# Designing a minibinder against a bacterial DUF6036 protein

The target is a bacterial DUF6036 domain-containing protein, possibly a single domain of it. The binding site includes a helix with several acidic side chains, a neighboring hydrophobic patch, and surrounding loops.

Target sequence: MSAVVAPEVIEDAIEVGELLSRLAIPHALVGGLAVGLNGFPRSTKDVDYLVGPEAFETTSPLLVYRPELKDRIEMGVVDLLAVPDAFPCLAGQLAIPNPGEVHVIAPEALVLMKLSANRPQDRADVTRLLGGGLDEGTVAAYLAEYAPGLLNRFAELLGGTPT

Starting binder, 79 residues: QRGRSTFTREEIIEVFPEFYEEEDEEDEEELEEELEEEEELEEELLQKPNLTEEERILLRLLRRLRRRRRRRLRRRRRQ

Modelled complex:
Amino acid sequence: MSAVVAPEVIEDAIEVGELLSRLAIPHALVGGLAVGLNGFPRSTKDVDYLVGPEAFETTSPLLVYRPELKDRIEMGVVDLLAVPDAFPCLAGQLAIPNPGEVHVIAPEALVLMKLSANRPQDRADVTRLLGGGLDEGTVAAYLAEYAPGLLNRFAELLGGTPT
Amino acid sequence: QRGRSTFTREEIIEVFPEFYEEEDEEDEEELEEELEEEEELEEELLQKPNLTEEERILLRLLRRLRRRRRRRLRRRRRQ
């Protein structure tokens, strides 16, 4: 009785990844599926992809871009998320995998995204990743290099002193 | 970067044991509008004499979205 993900959510993740690859849009799976694929499966109903700027070019009739949503495109339960301006390092997480494969964000970069979002589920996901063996020194080094403003928040999750 | 960065379909399924539970959600009027928009896009694609592989993938995605939205509408019509 562990994690539960509906088969069609997995199908959506696979087929959106394939579509993005065919459109030459670099991408990486993020969110709850990425937490699971990095070792800690949990129930999730959503598919989230980080994508390159190619996804937001309005000349593609296959992707619906809504300017009022700013940095995302919605396709049912699938969200395509722009690399945030504050963390350009996340562009380095994007790839176009071989056919039949799904490319997943590295766990330290996933932690960066979750610390930035800082919702209760995000904090729980970070704690779960660390408890299962994600090296906190690796995460701290990544944050120190690319998002030093998140180091205090990371330390608070570890139960440490913010400074 | 560590651990695996890519996964096949079979590997993803093994991480997430299947448990089918699909029902439940949403506002009926919003669902009907979304269903209509999806049907219009599907009809537009089906009028093309030859679909690219990208368009075929999009068509499969739209069909799954329609199936989910029909389930949502069934749930809403409890009244």

The binder's opening loop makes backbone hydrogen bonds with target Val102 and Val104, while its Phe7, Ile12 and Phe16 gather around target Leu37. Arginines on its third helix pair with target Glu8, Asp12 and Glu15. All structures and binding effects here are computed predictions, not measurements. Each trial mutates the best design so far, called the reference.

Trial 1. R9E, L61Q and R71Q are predicted to weaken binding and are dropped. In the reference, binder Arg9 and Arg71 form salt bridges with target Glu11 and Glu8, and binder Leu61 rests against target Asp12, Glu15 and Val16. The mutant cannot be placed reliably, so lost charge pairing and poorer packing are only plausible explanations.

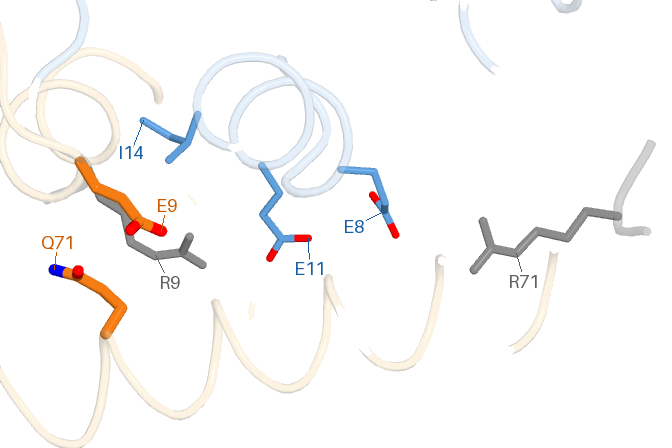
R9E and R71Q near target Glu8, Glu11 and Ile14, with old side chains gray, new ones orange and target residues blue. These views use one predicted model apiece and draw its polar contacts as dashes; a bond that most other predictions lack is treated as absent in the text.

Trial 2. F19A, E37K and L65I are favored by the calculation and enter the reference. Binder Phe19 only grazes target Val4 and Val5, whereas the smaller alanine settles against target Ala6 and Pro7. Binder Ile65 turns a glancing contact with target Val77 into packing, and binder position 37 makes no lasting contact either way. A closer fit at 19 or 65 may explain the gain.

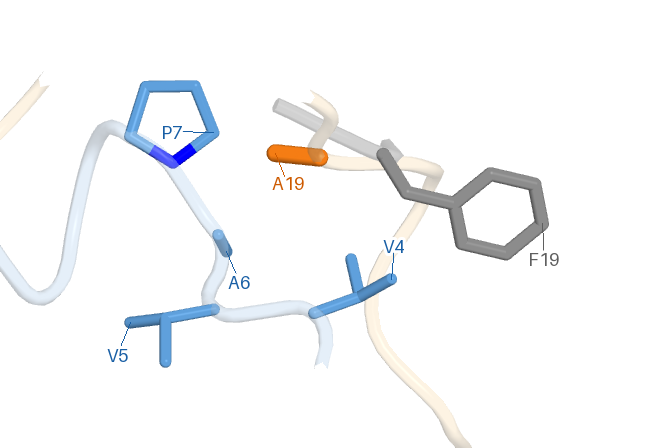
F19A beside target Val4, Val5, Ala6 and Pro7.

Trial 3. I12L and L41F are disfavored, so the reference stands. Binder Leu12 keeps target Leu37 and Val102 but trades Ile10 for Ile14, and binder Ile13 also loses target Ile10. Binder Phe41 gains a contact with target Val64, which perhaps cannot offset the disturbed packing along the first helix.

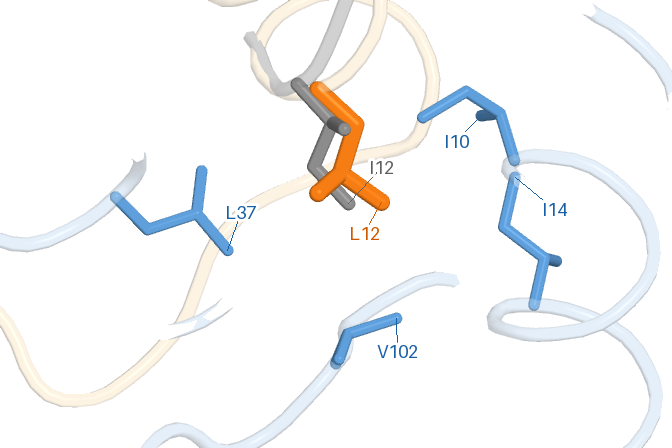
I12L among target Ile10, Ile14, Leu37 and Val102.

Trial 4. F7W with I57E is predicted to strengthen binding, and both are kept. Binder Trp7 preserves the packing against target Leu37 and Val104 and the backbone bond to Val102, now with a larger ring. Binder Glu57 exchanges packing against target Glu15 and Leu19 for a salt bridge with Arg22. Either could help, and the pose also shifts, bringing the binder's second helix against target Tyr65 and Gly76.

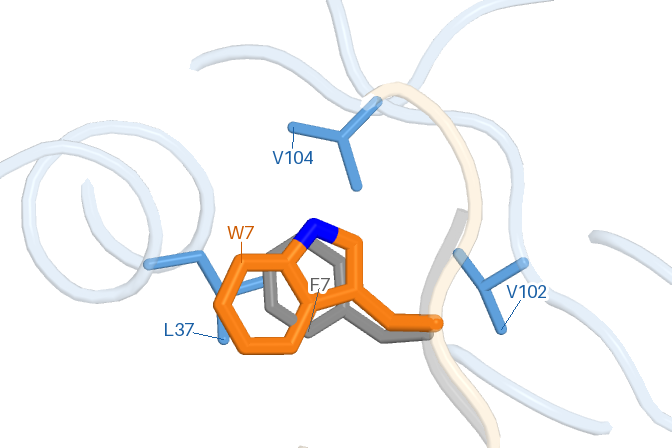
F7W with target Leu37, Val102 and Val104.

Trial 5. S5R and E26Y give a design that the calculation favors, and it becomes the reference. Binder Ser5 bonds to the target through its backbone alone. Arginine keeps those bonds, adds hydrogen bonds to target Gln93, His103 and Val104, and lies against Ile105 and Ala106. Binder Tyr26 reaches target Thr44 and Lys45, where glutamate has no stable contact, and binder Glu34 now pairs with that lysine. Both mutations may contribute.

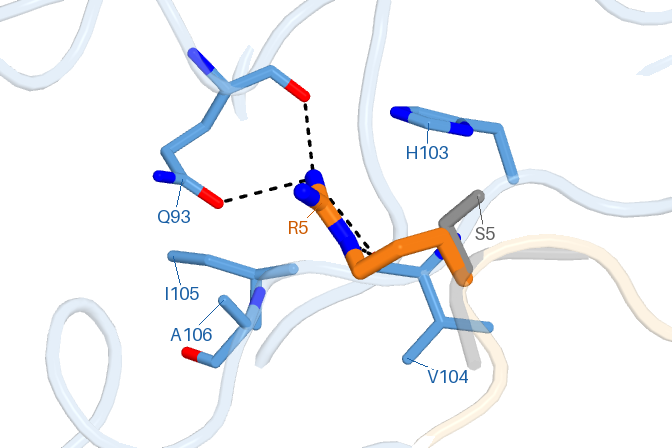
S5R alongside target Gln93, His103, Val104, Ile105 and Ala106.

Trial 6. With E34Q and E55G, binding is predicted to weaken, and neither is kept. Binder Gln34 stays against target Gly76 but loses the salt bridge to Lys45 and the hydrogen bond to the Val77 backbone. Binder Gly55 gives up most of the packing against target Pro61 and Val64. The lost polar contacts are a reasonable suspect, though the two effects are not separated.

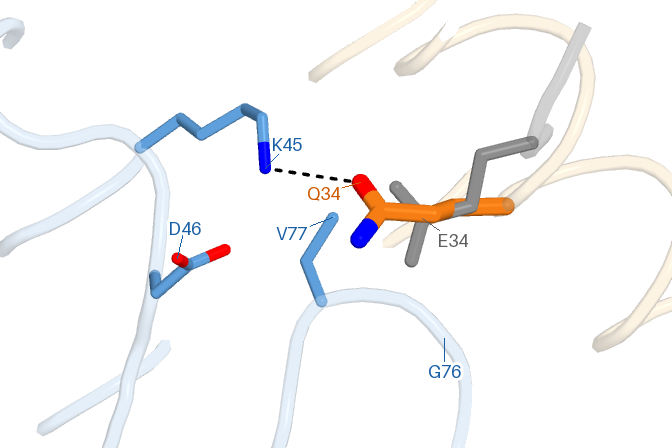
E34Q near target Lys45, Asp46, Gly76 and Val77.

Trial 7. E23A and D24P are strongly disfavored and are discarded. Neither original binder residue holds the target steadily, and the proline actually gains contact with target Val4. However, binder Leu31 and Glu34 let go of target Lys45. Proline restricts the backbone and may reshape this loop, but the contacts alone do not explain so large a drop.

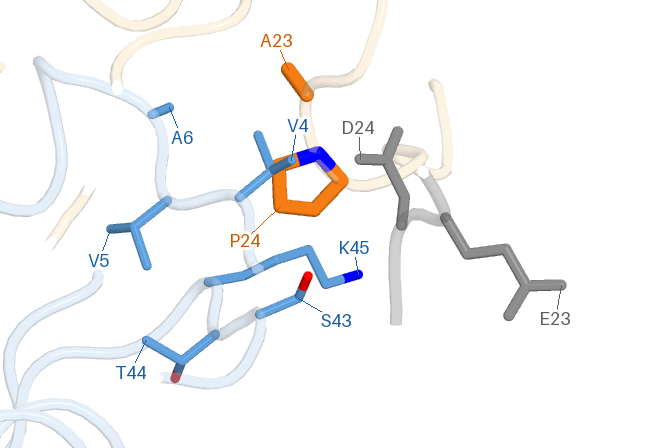
D24P and E23A near target Val4, Val5, Ala6, Ser43, Thr44 and Lys45.

Trial 8. E38A and E55I are predicted to weaken binding, leaving the reference in place. Binder Glu38 accepts hydrogen bonds from the backbone of target Gly76 and Val77, which an alanine side chain cannot do. Binder Ile55 retains target Pro61 but loses Val64. A new salt bridge from binder Lys37 to target Glu74 apparently does not make up the difference.

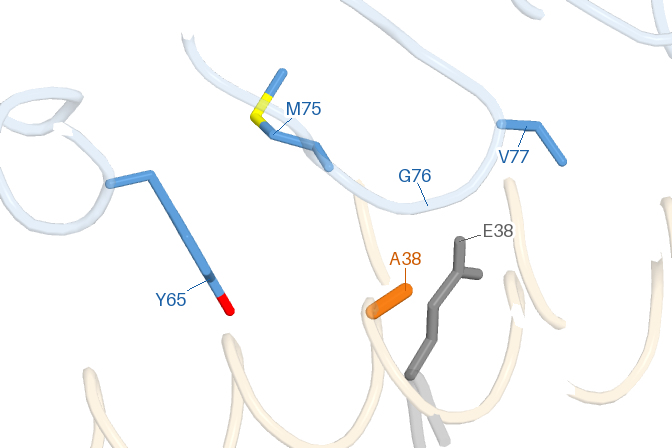
E38A beside target Tyr65, Met75, Gly76 and Val77.

Trial 9. E38I and L41N leave predicted binding about unchanged and are not adopted. Binder Ile38 also forfeits the bonds to target Gly76 and Val77, so their loss alone may not explain trial 8. Binder Asn41 touches target Tyr65, as leucine does. Binder Glu30 replaces Glu34 as the partner of target Lys45, which may compensate.

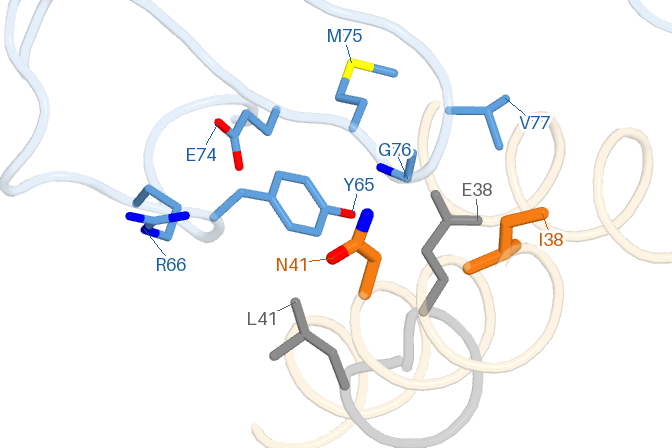
E38I and L41N with target Tyr65, Arg66, Glu74, Met75, Gly76 and Val77.

Trial 10. R9L, E18K and R69I are disfavored by the calculation and set aside. Binder Arg69 pairs with target Asp12, bonds to the Lys45 backbone and touches Val9 and Val77, while isoleucine merely brushes target Gly76. Binder Leu9 loses the salt bridge to target Glu11, and binder position 18 stays against target Pro7. Removing two arginines from an acidic surface is the likely cost.

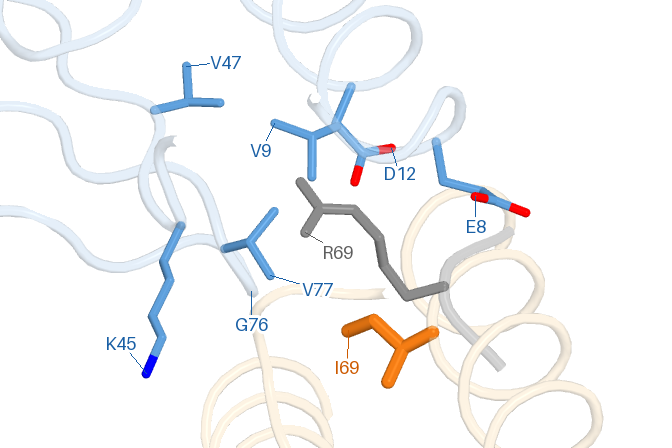
R69I near target Glu8, Val9, Asp12, Lys45, Gly76 and Val77.

Trial 11. E25M, Y26F and I65E are predicted to weaken binding greatly, and the reference holds. The three positions lose their hold on target Ser43, Thr44, Lys45 and Asp12, and the pose shifts. Binder Glu65 may be repelled by target Asp12, and Phe26 in the binder lacks tyrosine's hydroxyl, but no single cause is isolated.

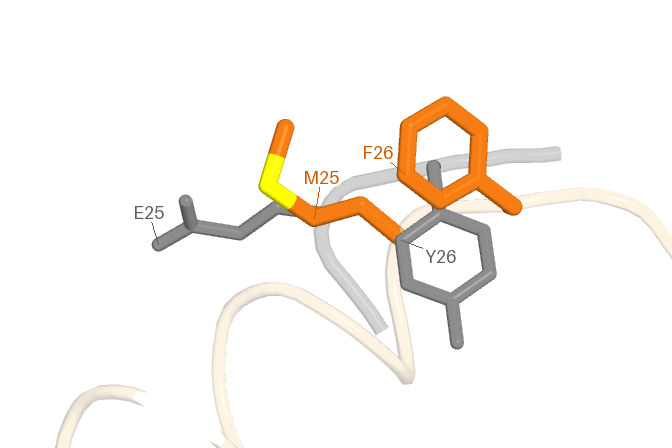
Y26F and E25M, with the old binder laid onto the new pose and no target residue close enough to draw.

Trial 12. For L41Q and R68Y, the calculation is sharply unfavorable, and both are dropped. Binder Gln41 still meets target Tyr65. Binder Arg68 bridges to both Asp12 and Glu15 of the target, whereas tyrosine only rests against target Glu8. Since a similar amide at binder position 41 is tolerated in trial 9, the missing positive charge probably matters more.

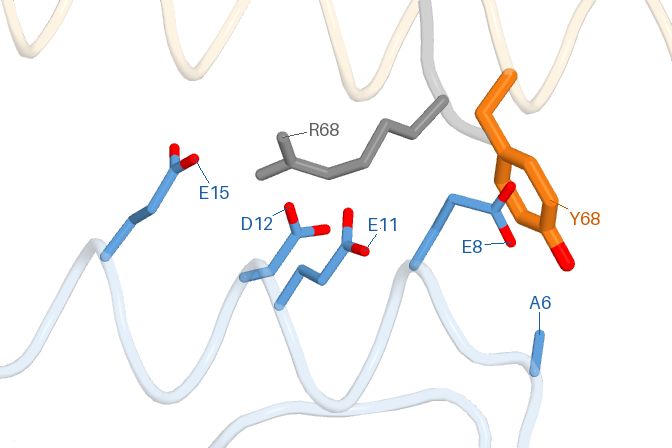
R68Y facing target Ala6, Glu8, Glu11, Asp12 and Glu15.

Trial 13. R9E, F16G and L62I are strongly disfavored and go no further. Binder Phe16 nestles among target Val5, Ile10, Leu33, Gly36, Leu37 and Pro41, and glycine leaves that hydrophobic patch nearly untouched. Binder Glu9 cannot pair with target Glu11, while binder Ile62 keeps target Tyr65 and Met75. Losing the ring probably costs much, with the charge reversal perhaps adding to it.

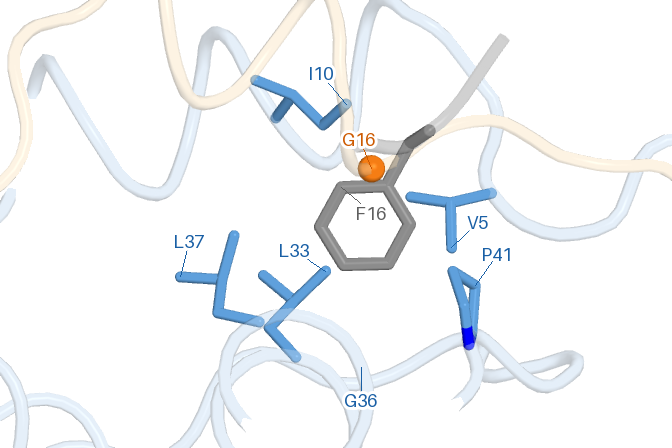
F16G among target Val5, Ile10, Leu33, Gly36, Leu37 and Pro41.

Trial 14. I13E, L41Y and E55G are predicted to strengthen binding, and all join the reference. Where binder Leu41 touches target Tyr65, tyrosine lies against target Val64, Ile73 and Met75 and hydrogen-bonds to the target's Leu62 backbone. A ring with a polar tip plausibly suits this surface, though phenylalanine in trial 3 comes with a different partner mutation and is no clean comparison. Binder Glu13 still touches target Ile10. Binder Gly55 sheds contacts as in trial 6, so it may simply be tolerated.

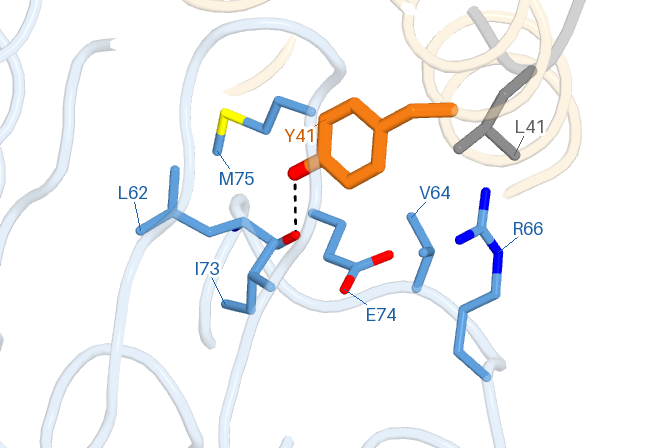
L41Y with target Leu62, Val64, Ile73 and Met75, the old binder laid onto the new pose.

Trial 15. I12M, F16L and N50E are predicted to weaken binding and are not kept. Binder Met12 has the same target partners as isoleucine, and binder position 50 has no consistent partner before or after. Binder Leu16 covers most of the phenylalanine's patch but misses target Leu33, suggesting a less complete fit. The salt bridge between binder Glu30 and target Lys45 also disappears.

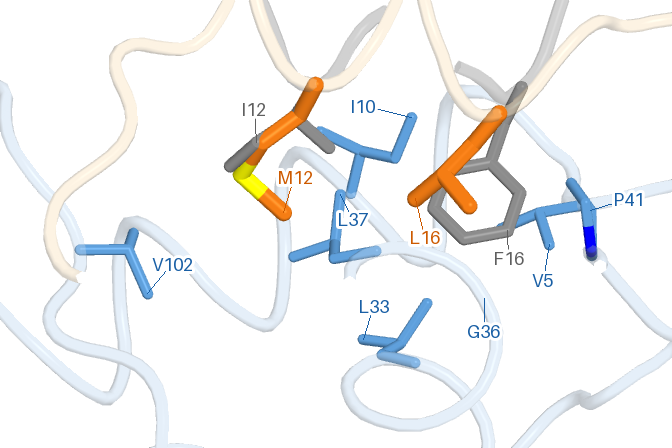
F16L and I12M among target Val5, Ile10, Leu33, Gly36, Leu37, Pro41 and Val102.

The best design comes from trial 14 and carries S5R, F7W, I13E, F19A, E26Y, E37K, L41Y, E55G, I57E and L65I. The calculation favors it far above the start and models its interface with confidence.

Final sequence: QRGRRTWTREEIEEVFPEAYEEEDEYDEEELEEELEKEEEYEEELLQKPNLTEEGRELLRLLRRIRRRRRRRLRRRRRQ

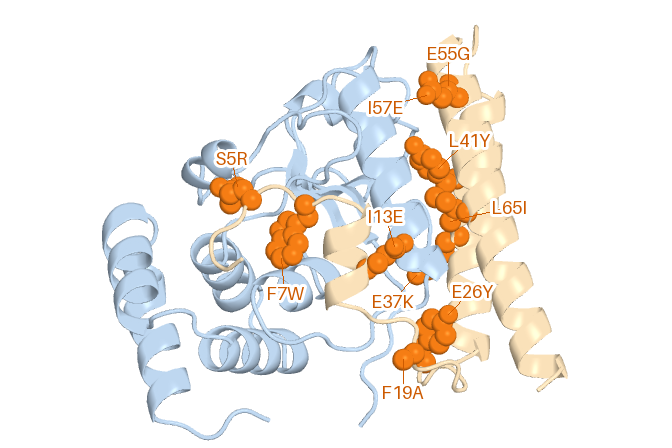
The final complex, with the target pale blue, the binder pale orange and side chains that differ from the start as orange spheres.

The predictions favor a binder that matches each part of this site with different chemistry. Around target Leu37, they favor hydrophobic binder residues: Trp7, Ile12 and the full ring of Phe16. Nearby, binder Arg5 adds side-chain hydrogen bonds to the backbone pairing with the target loop. Along the target's acidic helix, they favor binder arginines at 9, 64, 68, 69 and 72, with nonpolar Leu61 and Ile65 packed alongside. Binder glutamates suit the target's basic residues, Glu57 facing Arg22 and Glu30 or Glu34 facing Lys45, while binder Tyr41 supplies both packing and a hydrogen bond near target Val64.

The predictions disfavor designs that remove the arginines at binder positions 9, 68 or 69, shrink Phe16, put polar or acidic side chains at 61 or 65, or place proline in the loop at 24. Because every trial combines mutations, these preferences remain inferences about individual positions.